# Reading a nanobody interface with phosphoglycerate mutase

The target is a 2,3-diphosphoglycerate-dependent phosphoglycerate mutase from Bacillaceae. The site considered here combines a helical surface, a loop and a short strand.

Target sequence: MLTIYLVRHGQTEWNLEGRLQGWGNGELTKEGINDALALGRRLINVPIDLIYSSSSKRAYQTAELITGSRDIPIIQDDALREMGFGDWEGRIRTEIEKEYEHEYKAFWETPHLYNRNSGELFSHVIDRVVSAFNEIVEKHPSGTVMVVSHSITLRVLIAYIKKLPLDKLFTQKPGLGNTSLTKIVVKDGHPEIIFEGDMSHKVK

The binder is a nanobody of 116 residues, whose framework carries three variable loops, CDR1, CDR2 and CDR3.

Starting sequence: QLQLVESGGGLVQAGGSMRLSCAASGTLNIVSMGWHRQAPGKQRELVAKIVSDIIVYDDSVKGRFTISRDNTKNTVYLQMNSLKVEDTAVYYCAARRNTRLTRRYWGQGTQVTVSS

Modelled complex:
């Protein structure tokens, strides 16, 4: 039996400003740092064999903060990066919505129809995330691993596990807050979500 | 292949100051460096860490300890001011390389003893 914890990176300044990040990087806020440390304390008695982290700076920093003084190895993987937003990266969402009303609406309401010449499509994210997840399951017949990644990427993975179509991607509850914890158990190759998007380590 | 060498420990009176140094040897990209400590009979705990460009302190040392890094020498420093008897511990330097798989490397430790 394999246990997998999914973690969304800590809050960044770009989260507060409402900027899309993708493969760009906003800096962790003080709250984001403190929440990552709190998650580490919450998990102090959970044996974690290995952390797979998105290679993005905000995700790697979150992963390392969670470890505290523990000797947990970290593997960085580009496949766990956020959806690439191309020329939307670093821009404020409300400005993007005004300038790209059709594409922005498709992104949130009909992701299967979302199409731009810049950045990634949802099909690109599905391919790389599902492949990465299946490799983790194959490599770890038992034990406990953690995956530190991003909002869209983790939602895609959760939808895959739930066998939900892409057009249901943003209708699922609960959402994934910064540093949220999701627990998955894999038994005989079958993944099951035990809890999703839990924020109980955050004192607010 | 990463070696960490601590220096600067010793005996100091309460209220005093001390500076620890940790030099990393080898041709390595280092993504994080920091200090941990282990008091007698206790588990090792984080003191201060630099992860890329963020700095984190344990609450017990905030305002008294300052961590800094010289990237040209791959050296991290811990300036310890207003020392308390409770700061007595073996202080360990730790680092991670900026590689796809990273494990934490540890120095041998240096004793800091704060007398009343």
């Amino acid at each position: 039996m394999l246990t997998i914890y999914l973690v969304r990176h800590g809050q960044t300044e770009w989260n507060l400003e409402g900027r899309l990040q993708g493969w760009g990087n906003g800096e962790l806020t003080k709250e984001g740092i403190n929440d990552a440390l709190a998650l580490g304390r919450r998990l102090i008695n959970v044996p974690i064999d290995l952390i797979y982290s998105s290679s993005s700076k905000r995700a790697y920093q979150t992963a390392e903060l969670i470890t505290g003084s523990r000797d947990i190895p970290i593997i960085q993987d580009d496949a766990l990066r956020e959806m690439g937003f191309g020329d939307w990266e670093g821009r404020i969402r409300t400005e993007i919505e005004k300038e790209y009303e059709h594409e922005y609406k498709a992104f949130w309401e009909t992701p299967h129809l979302y199409n731009r010449n810049s950045g990634e499509l949802f099909s690109h994210v599905i391919d790389r995330v599902v492949s990465a997840f299946n490799e983790i399951v194959e490599k770890h017949p038992s034990g406990t691993v953690m995956v530190v990644s991003h909002s869209i990427t983790l939602r895609v993975l959760i939808a895959y596990i739930k066998k939900l179509p892409l057009d249901k991607l943003f209708t699922q509850k609960p959402g994934l807050g910064n540093t949220s914890l999701t627990k998955i158990v894999v038994k005989d190759g079958h993944p099951e979500i035990i809890f999703e998007g839990d924020m109980s380590h955050k004192v607010k | 292949q990463l070696q960490l060498v601590e220096s600067g420990g010793g005996l100091v009176q309460a209220g005093g100051s001390m500076r620890l140094s940790c030099a990393a040897s080898g041709t390595l990209n280092i993504v994080s460096m920091g200090w941990h400590r282990q008091a007698p009979g206790k588990q090792r705990e984080l003191v201060a860490k630099i992860v890329s460009d963020i700095i984190v302190y344990d609450d017990s040392v905030k305002g008294r300890f300052t961590i800094s890094r010289d990237n040209t020498k791959n050296t991290v420093y811990l300036q310890m001011n207003s020392l308390k008897v409770e700061d007595t511990a073996v202080y360990y330097c730790a680092a991670r390389r900026n590689t796809r798989l990273t494990r934490r490397y540890w120095g041998q430790g240096t004793q800091v003893t704060v007398s009343s």

Every structure and outcome here is computed, and none has been checked by experiment. Residues are numbered sequentially along each chain, without an antibody numbering scheme. Each step makes one or more replacements in the incumbent, the best binder so far, and is judged against it. Target residues are always marked as such, and all others belong to the binder.

## Step 1: p.Val51Asn and p.Asp53Leu

What happens in CDR2 if Val51 becomes a polar asparagine and Asp53 a nonpolar leucine?

Prediction: The pair is expected to hurt badly. Val51 rests against target Gln61 and Glu64, its backbone hydrogen-bonded to the former. Asp53 forms a salt bridge with target Lys57 and a hydrogen bond with target Gln61.

Asn51 instead hydrogen-bonds to target Glu64. Leu53 removes a like charge near target Glu27 but only grazes that residue. The losses probably outweigh the gains, though neither replacement can be blamed alone. The starting design remains the incumbent.

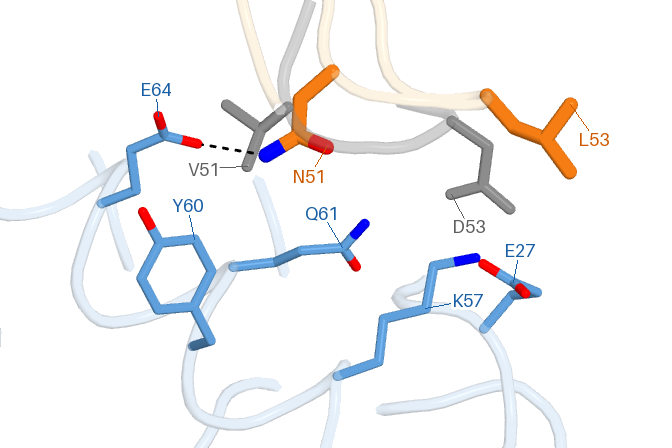
Replacements p.Val51Asn and p.Asp53Leu, with old side chains gray, new ones orange, and target Glu27, Lys57, Tyr60, Gln61 and Glu64 blue. Dashes in these pictures mark polar contacts in a single prediction; the text counts only contacts that most of the models share.

## Step 2: p.Thr102Met

How does CDR3 fare with a long, flexible methionine in place of Thr102?

Prediction: The replacement is predicted to be advantageous. Thr102 contributes only a backbone-to-backbone hydrogen bond with target Ile74. Met102 keeps it and lays its side chain against target Tyr60, Ile74 and Gln76, suggesting that its reach lets it cover a largely nonpolar patch between helix and strand.

CDR2 also adjusts: Asp53 loses its salt bridge, and Ser52 takes over the hydrogen bond to target Gln61. Met102 is carried forward.

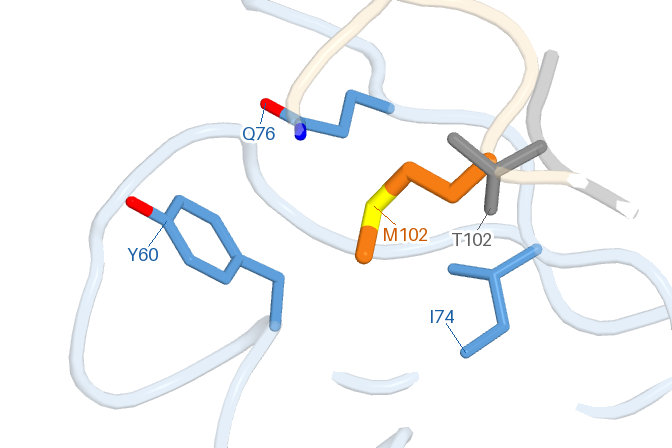
Replacement p.Thr102Met beside target Tyr60, Ile74 and Gln76.

## Step 3: p.Arg96Asp

What follows from reversing a CDR3 charge, turning Arg96 into aspartate?

Prediction: Predicted binding is sharply reduced. Arg96 makes a salt bridge with target Glu64, hydrogen-bonds to the backbone of target Ile72 and leans on target Ile74. The variant cannot be placed reliably, so its contacts are unknown. Repulsion between Asp96 and target Glu64 is a plausible cause. Arg96 stays.

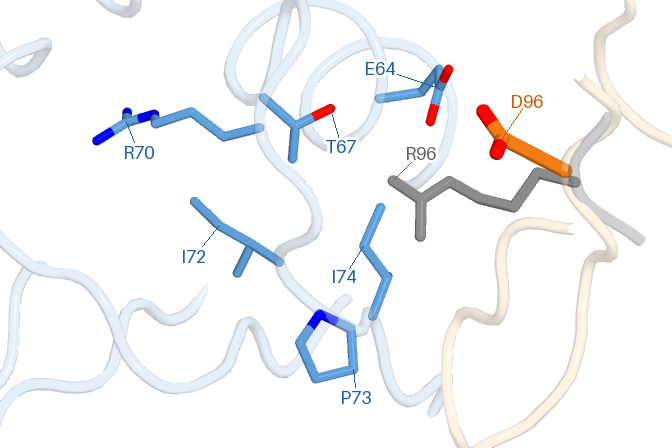
Replacement p.Arg96Asp, with the variant laid onto the earlier pose, near target Glu64, Ile72 and Ile74.

## Step 4: p.Met102Ile

Does shape matter when Met102 becomes isoleucine, another hydrophobic residue?

Prediction: Isoleucine comes out behind in the prediction. It preserves the backbone hydrogen bond and still touches target Ile74 and Gln76, but no longer meets target Tyr60. A shorter, branched side chain apparently cannot span the patch. The incumbent keeps Met102.

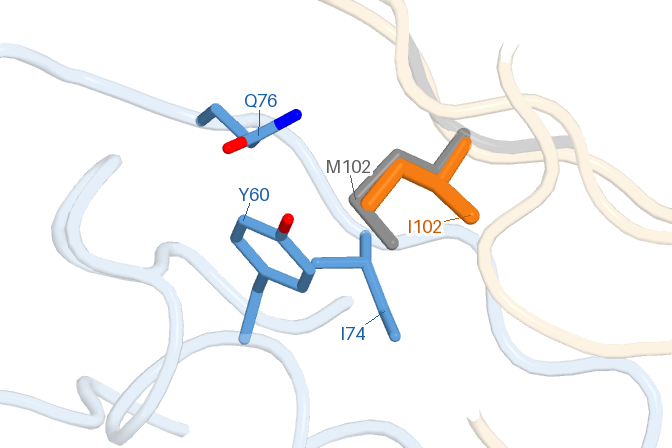
Replacement p.Met102Ile with target Tyr60, Ile74 and Gln76.

## Step 5: p.Ile54Thr and p.Arg96Gln

Suppose Ile54 in CDR2 becomes threonine while Arg96 becomes glutamine: which way does the balance tip?

Prediction: Predicted binding is essentially unchanged. Thr54 stays against target Ile33 and exchanges target Leu28 for target Lys30. Gln96 touches target Glu64 but gives up the arginine's salt bridge and other contacts. Meanwhile, Ser52 gains hydrogen bonds to target Glu27 and Lys57.

Either the salt bridge is dispensable or the other changes compensate. Neither replacement is kept.

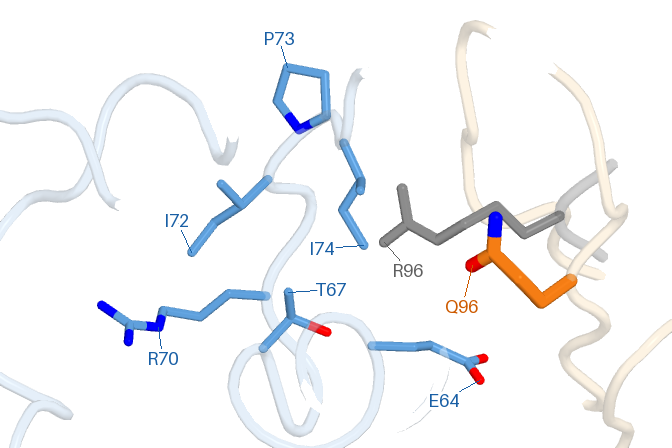
Replacement p.Arg96Gln near target Glu64, Ile72 and Ile74.

## Step 6: p.Ser32Lys

What does a positively charged lysine do in place of Ser32 in CDR1?

Prediction: It is predicted to destabilize the complex severely. Ser32 touches and hydrogen-bonds to target Glu64. Lys32 still touches that glutamate but forms neither a hydrogen bond nor a salt bridge. Lys49, Arg96 and Arg104 already surround the same acid, so another long, positive side chain may crowd them. Lysine is not retained.

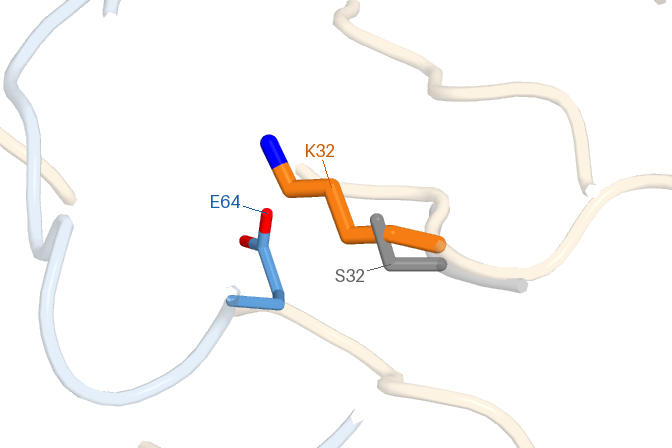
Replacement p.Ser32Lys beside target Glu64.

## Step 7: p.Arg100Tyr

How does the design respond when Arg100 in CDR3 becomes an aromatic tyrosine?

Prediction: Tyrosine is predicted to be tolerated, with no clear gain. Both residues lie against target Ile75 and pair their backbone with that of target Gln76. Tyrosine adds some packing with the latter, but the backbone bond, which either residue can supply, seems to matter more. The incumbent stands.

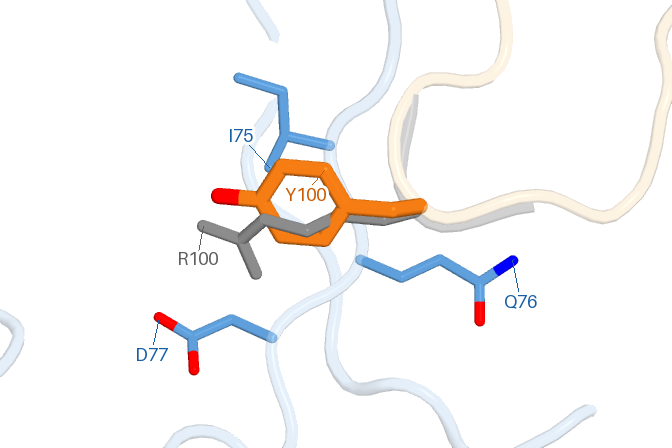
Replacement p.Arg100Tyr alongside target Ile75, Gln76 and Asp77.

## Step 8: p.Arg96Leu

What if Arg96 alone changes, this time to leucine?

Prediction: The variant comes out about level in the prediction. Leu96 sits against target Glu64, without the salt bridge or the contacts to target Ile72 and Ile74. Positive charge therefore appears optional here, and aspartate's problem is more likely its negative charge. The incumbent retains Arg96.

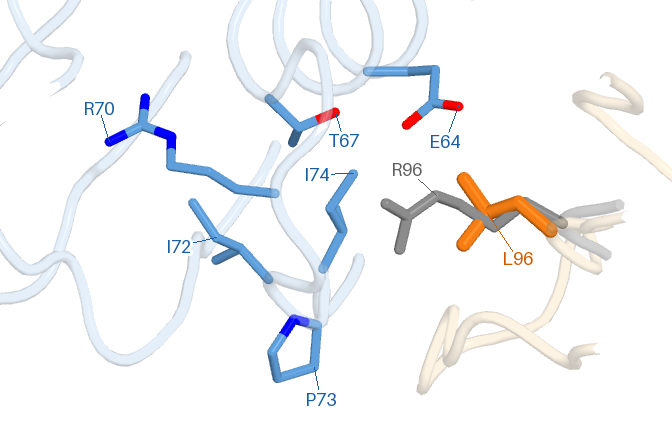
Replacement p.Arg96Leu near target Glu64, Ile72 and Ile74.

## Step 9: p.Val51Lys and p.Arg96Phe

Where does lysine in place of Val51, together with phenylalanine in place of Arg96, leave the design?

Prediction: The combination is predicted to be highly damaging, and the nanobody adopts a different pose. Residue 51 leaves target Gln61 and Glu64 to hydrogen-bond with target Thr67 and the backbone of target Gly68 and Arg70. Phe96 lies along target Asp71, Ile72 and Pro73.

The effects cannot be separated. Both variants that put a polar residue at 51 fare poorly, which hints at a preference for valine, but each carries a second replacement. This pair is discarded.

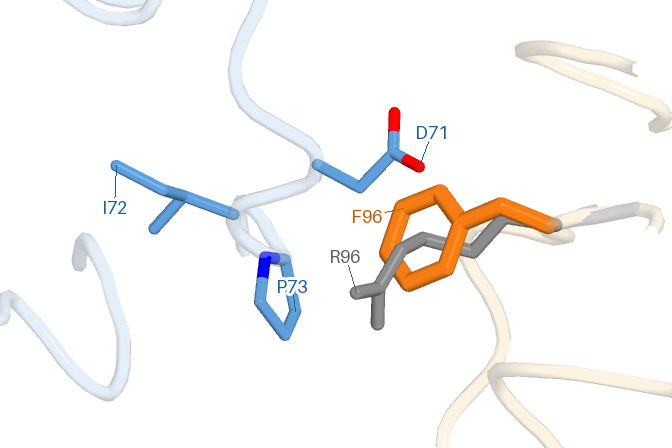
Replacement p.Arg96Phe, with the old binder laid onto the new pose, beside target Asp71, Ile72 and Pro73.

## Step 10: p.Ser32Val

What comes of exchanging the polar Ser32 for a compact, nonpolar valine?

Prediction: Predicted binding is improved. Val32 gives up the hydrogen bond to target Glu64 while remaining nestled against it. In the framework, Leu46 gains contact with target Ser69, and Trp106 a hydrogen bond to target Asp71.

Because the glutamate has other polar partners, a snug nonpolar fit may be worth more here than serine's hydroxyl. Val32 joins Met102 in the incumbent.

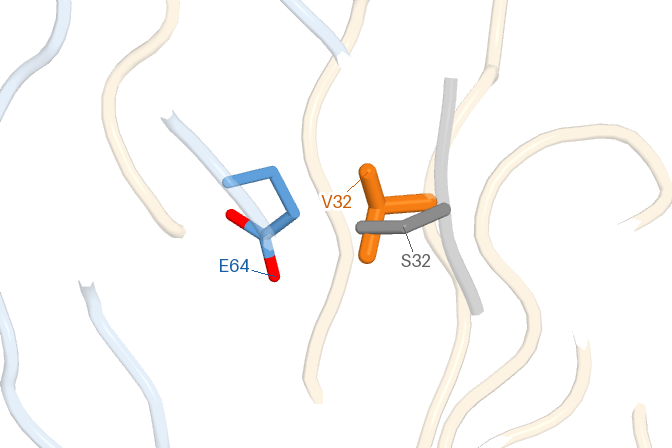
Replacement p.Ser32Val next to target Glu64.

## Step 11: p.Val32Thr

Threonine has nearly the shape of valine, so how does it compare at position 32?

Prediction: It is expected to hurt. Thr32 touches target Glu64 as valine does, but its hydroxyl finds no hydrogen bond on the target. Burying a polar group without a partner usually costs energy, which may explain the result. Elsewhere, Leu46 loses its packing against target Ser69, and Ile54 against target Leu65. Val32 stays.

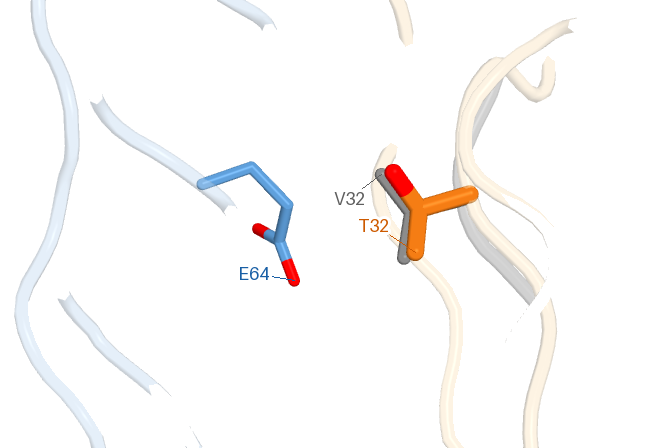
Replacement p.Val32Thr with target Glu64.

## Step 12: p.Arg100Lys and p.Arg104His

What is the effect in CDR3 of turning Arg100 into lysine and Arg104 into histidine?

Prediction: Together they leave predicted binding about the same. Lys100 keeps the backbone bond to target Gln76 and adds contact with target Ile75.

Arg104 forms a salt bridge with target Glu64 and hydrogen-bonds to target Thr67 and the backbone of target Arg70. His104 instead touches and hydrogen-bonds to target Asp71, so this position seems able to trade partners. The incumbent is unchanged.

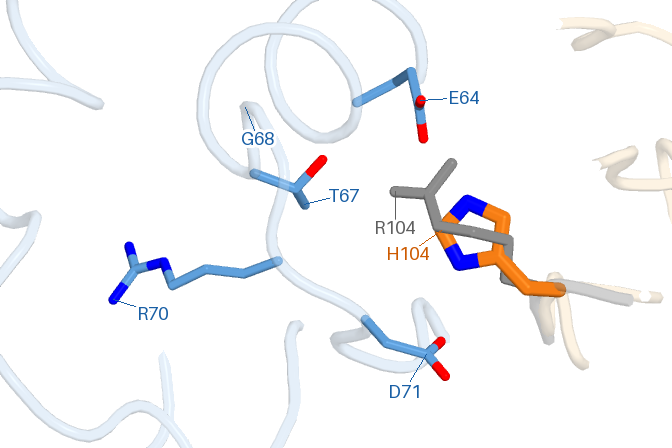
Replacement p.Arg104His among target Glu64, Thr67, Gly68, Arg70 and Asp71.

## Step 13: p.Met102Phe

How does a larger, aromatic phenylalanine serve in place of Met102?

Prediction: It comes out far behind in the prediction. Phe102 reaches target Tyr60, Ile74 and Gln76, just as methionine does, but the backbone hydrogen bond to target Ile74 disappears. So do the hydrogen bonds from Asn98 to target Tyr60 and from Trp106 to target Asp71.

The rigid ring may fit only by displacing the backbone, whereas methionine can bend. Met102 remains.

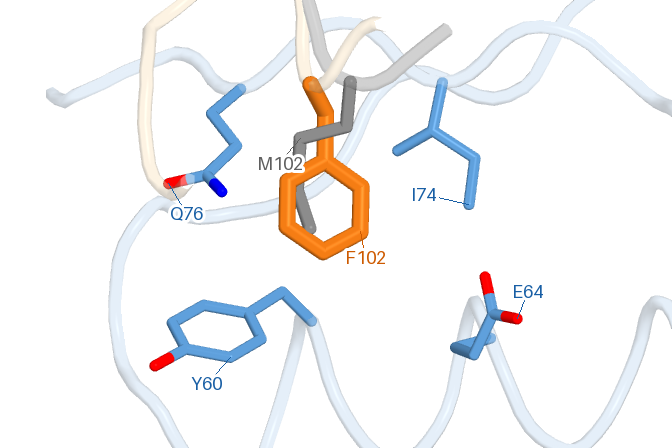
Replacement p.Met102Phe beside target Tyr60, Glu64, Ile74 and Gln76.

## Step 14: p.Arg100Thr

Does shortening Arg100 to an uncharged threonine make a difference?

Prediction: The replacement is predicted to be roughly neutral. Thr100 makes the same backbone hydrogen bond with target Gln76 as arginine. Along with the tyrosine and lysine variants, this suggests that position 100 works mainly through its backbone. Threonine is not carried forward.

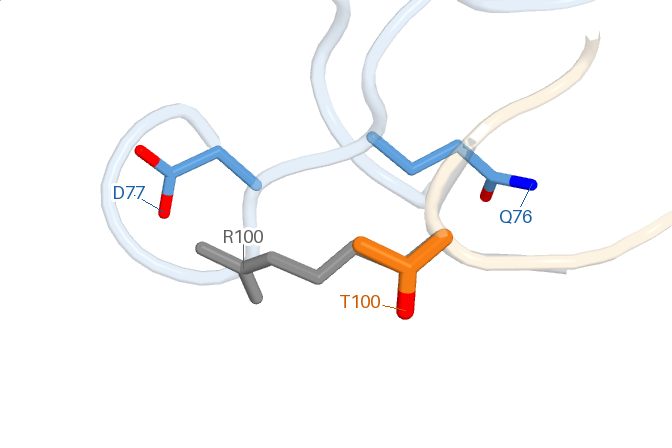
Replacement p.Arg100Thr near target Gln76 and Asp77.

## Step 15: p.Ser52Asp and p.Arg104Leu

What happens when Ser52 in CDR2 becomes aspartate and Arg104 becomes leucine?

Prediction: The pair is predicted to stabilize the complex. Asp52 keeps serine's hydrogen bond to target Gln61, adds one to target Tyr60, and settles against target Lys57 and Tyr60. Leu104 gives up the arginine's salt bridge and hydrogen bonds and rests on target Asp71.

A carboxylate accepts hydrogen bonds well and may benefit from the nearby lysine, but neither replacement is tested alone, so the credit belongs to the pair. Both enter the incumbent.

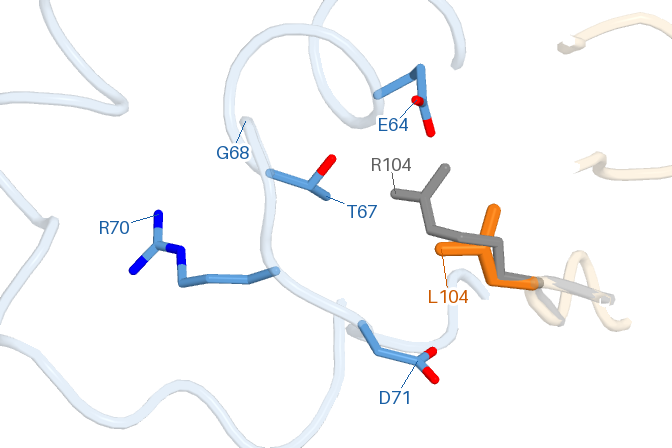
Replacement p.Arg104Leu among target Glu64, Thr67, Gly68, Arg70 and Asp71.

## The resulting design

The best design overall carries p.Ser32Val, p.Ser52Asp, p.Thr102Met and p.Arg104Leu, and comes out far ahead of the start in the prediction. Its interface is modelled with confidence.

Final sequence: QLQLVESGGGLVQAGGSMRLSCAASGTLNIVVMGWHRQAPGKQRELVAKIVDDIIVYDDSVKGRFTISRDNTKNTVYLQMNSLKVEDTAVYYCAARRNTRLMRLYWGQGTQVTVSS

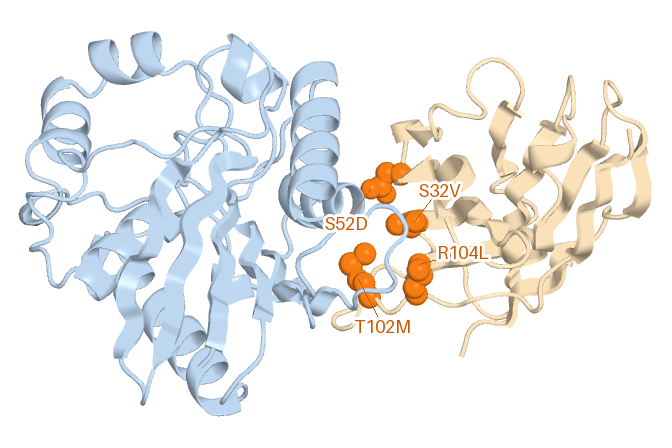
The whole final complex, with the target pale blue, the binder pale orange and side chains that differ from the start as orange spheres.

## What does this target want from a binder?

Along the target strand, the predictions favor backbone pairing from binder positions 100 and 102. Position 100 accepts varied side chains. Position 102 does best with flexible, hydrophobic methionine, which reaches target Tyr60 while preserving the pairing. Isoleucine appears too short and phenylalanine too bulky.

Around target Glu64, they favor a small, nonpolar valine at 32, with Lys49 and Arg96 supplying salt bridges. Position 96 also tolerates neutral leucine. Near target Tyr60 and Gln61, the favored design retains Val51 and adds the hydrogen-bonding Asp52, in combination with Leu104 at the target loop. Framework residues His36, Leu46 and Trp106 also meet that loop, though their preferences are untested.

The predictions argue against aspartate at 96, lysine or threonine at 32 and, less certainly, polar residues at 51. Overall, they favor close-fitting side chains and intact backbone hydrogen bonds over preserving every salt bridge.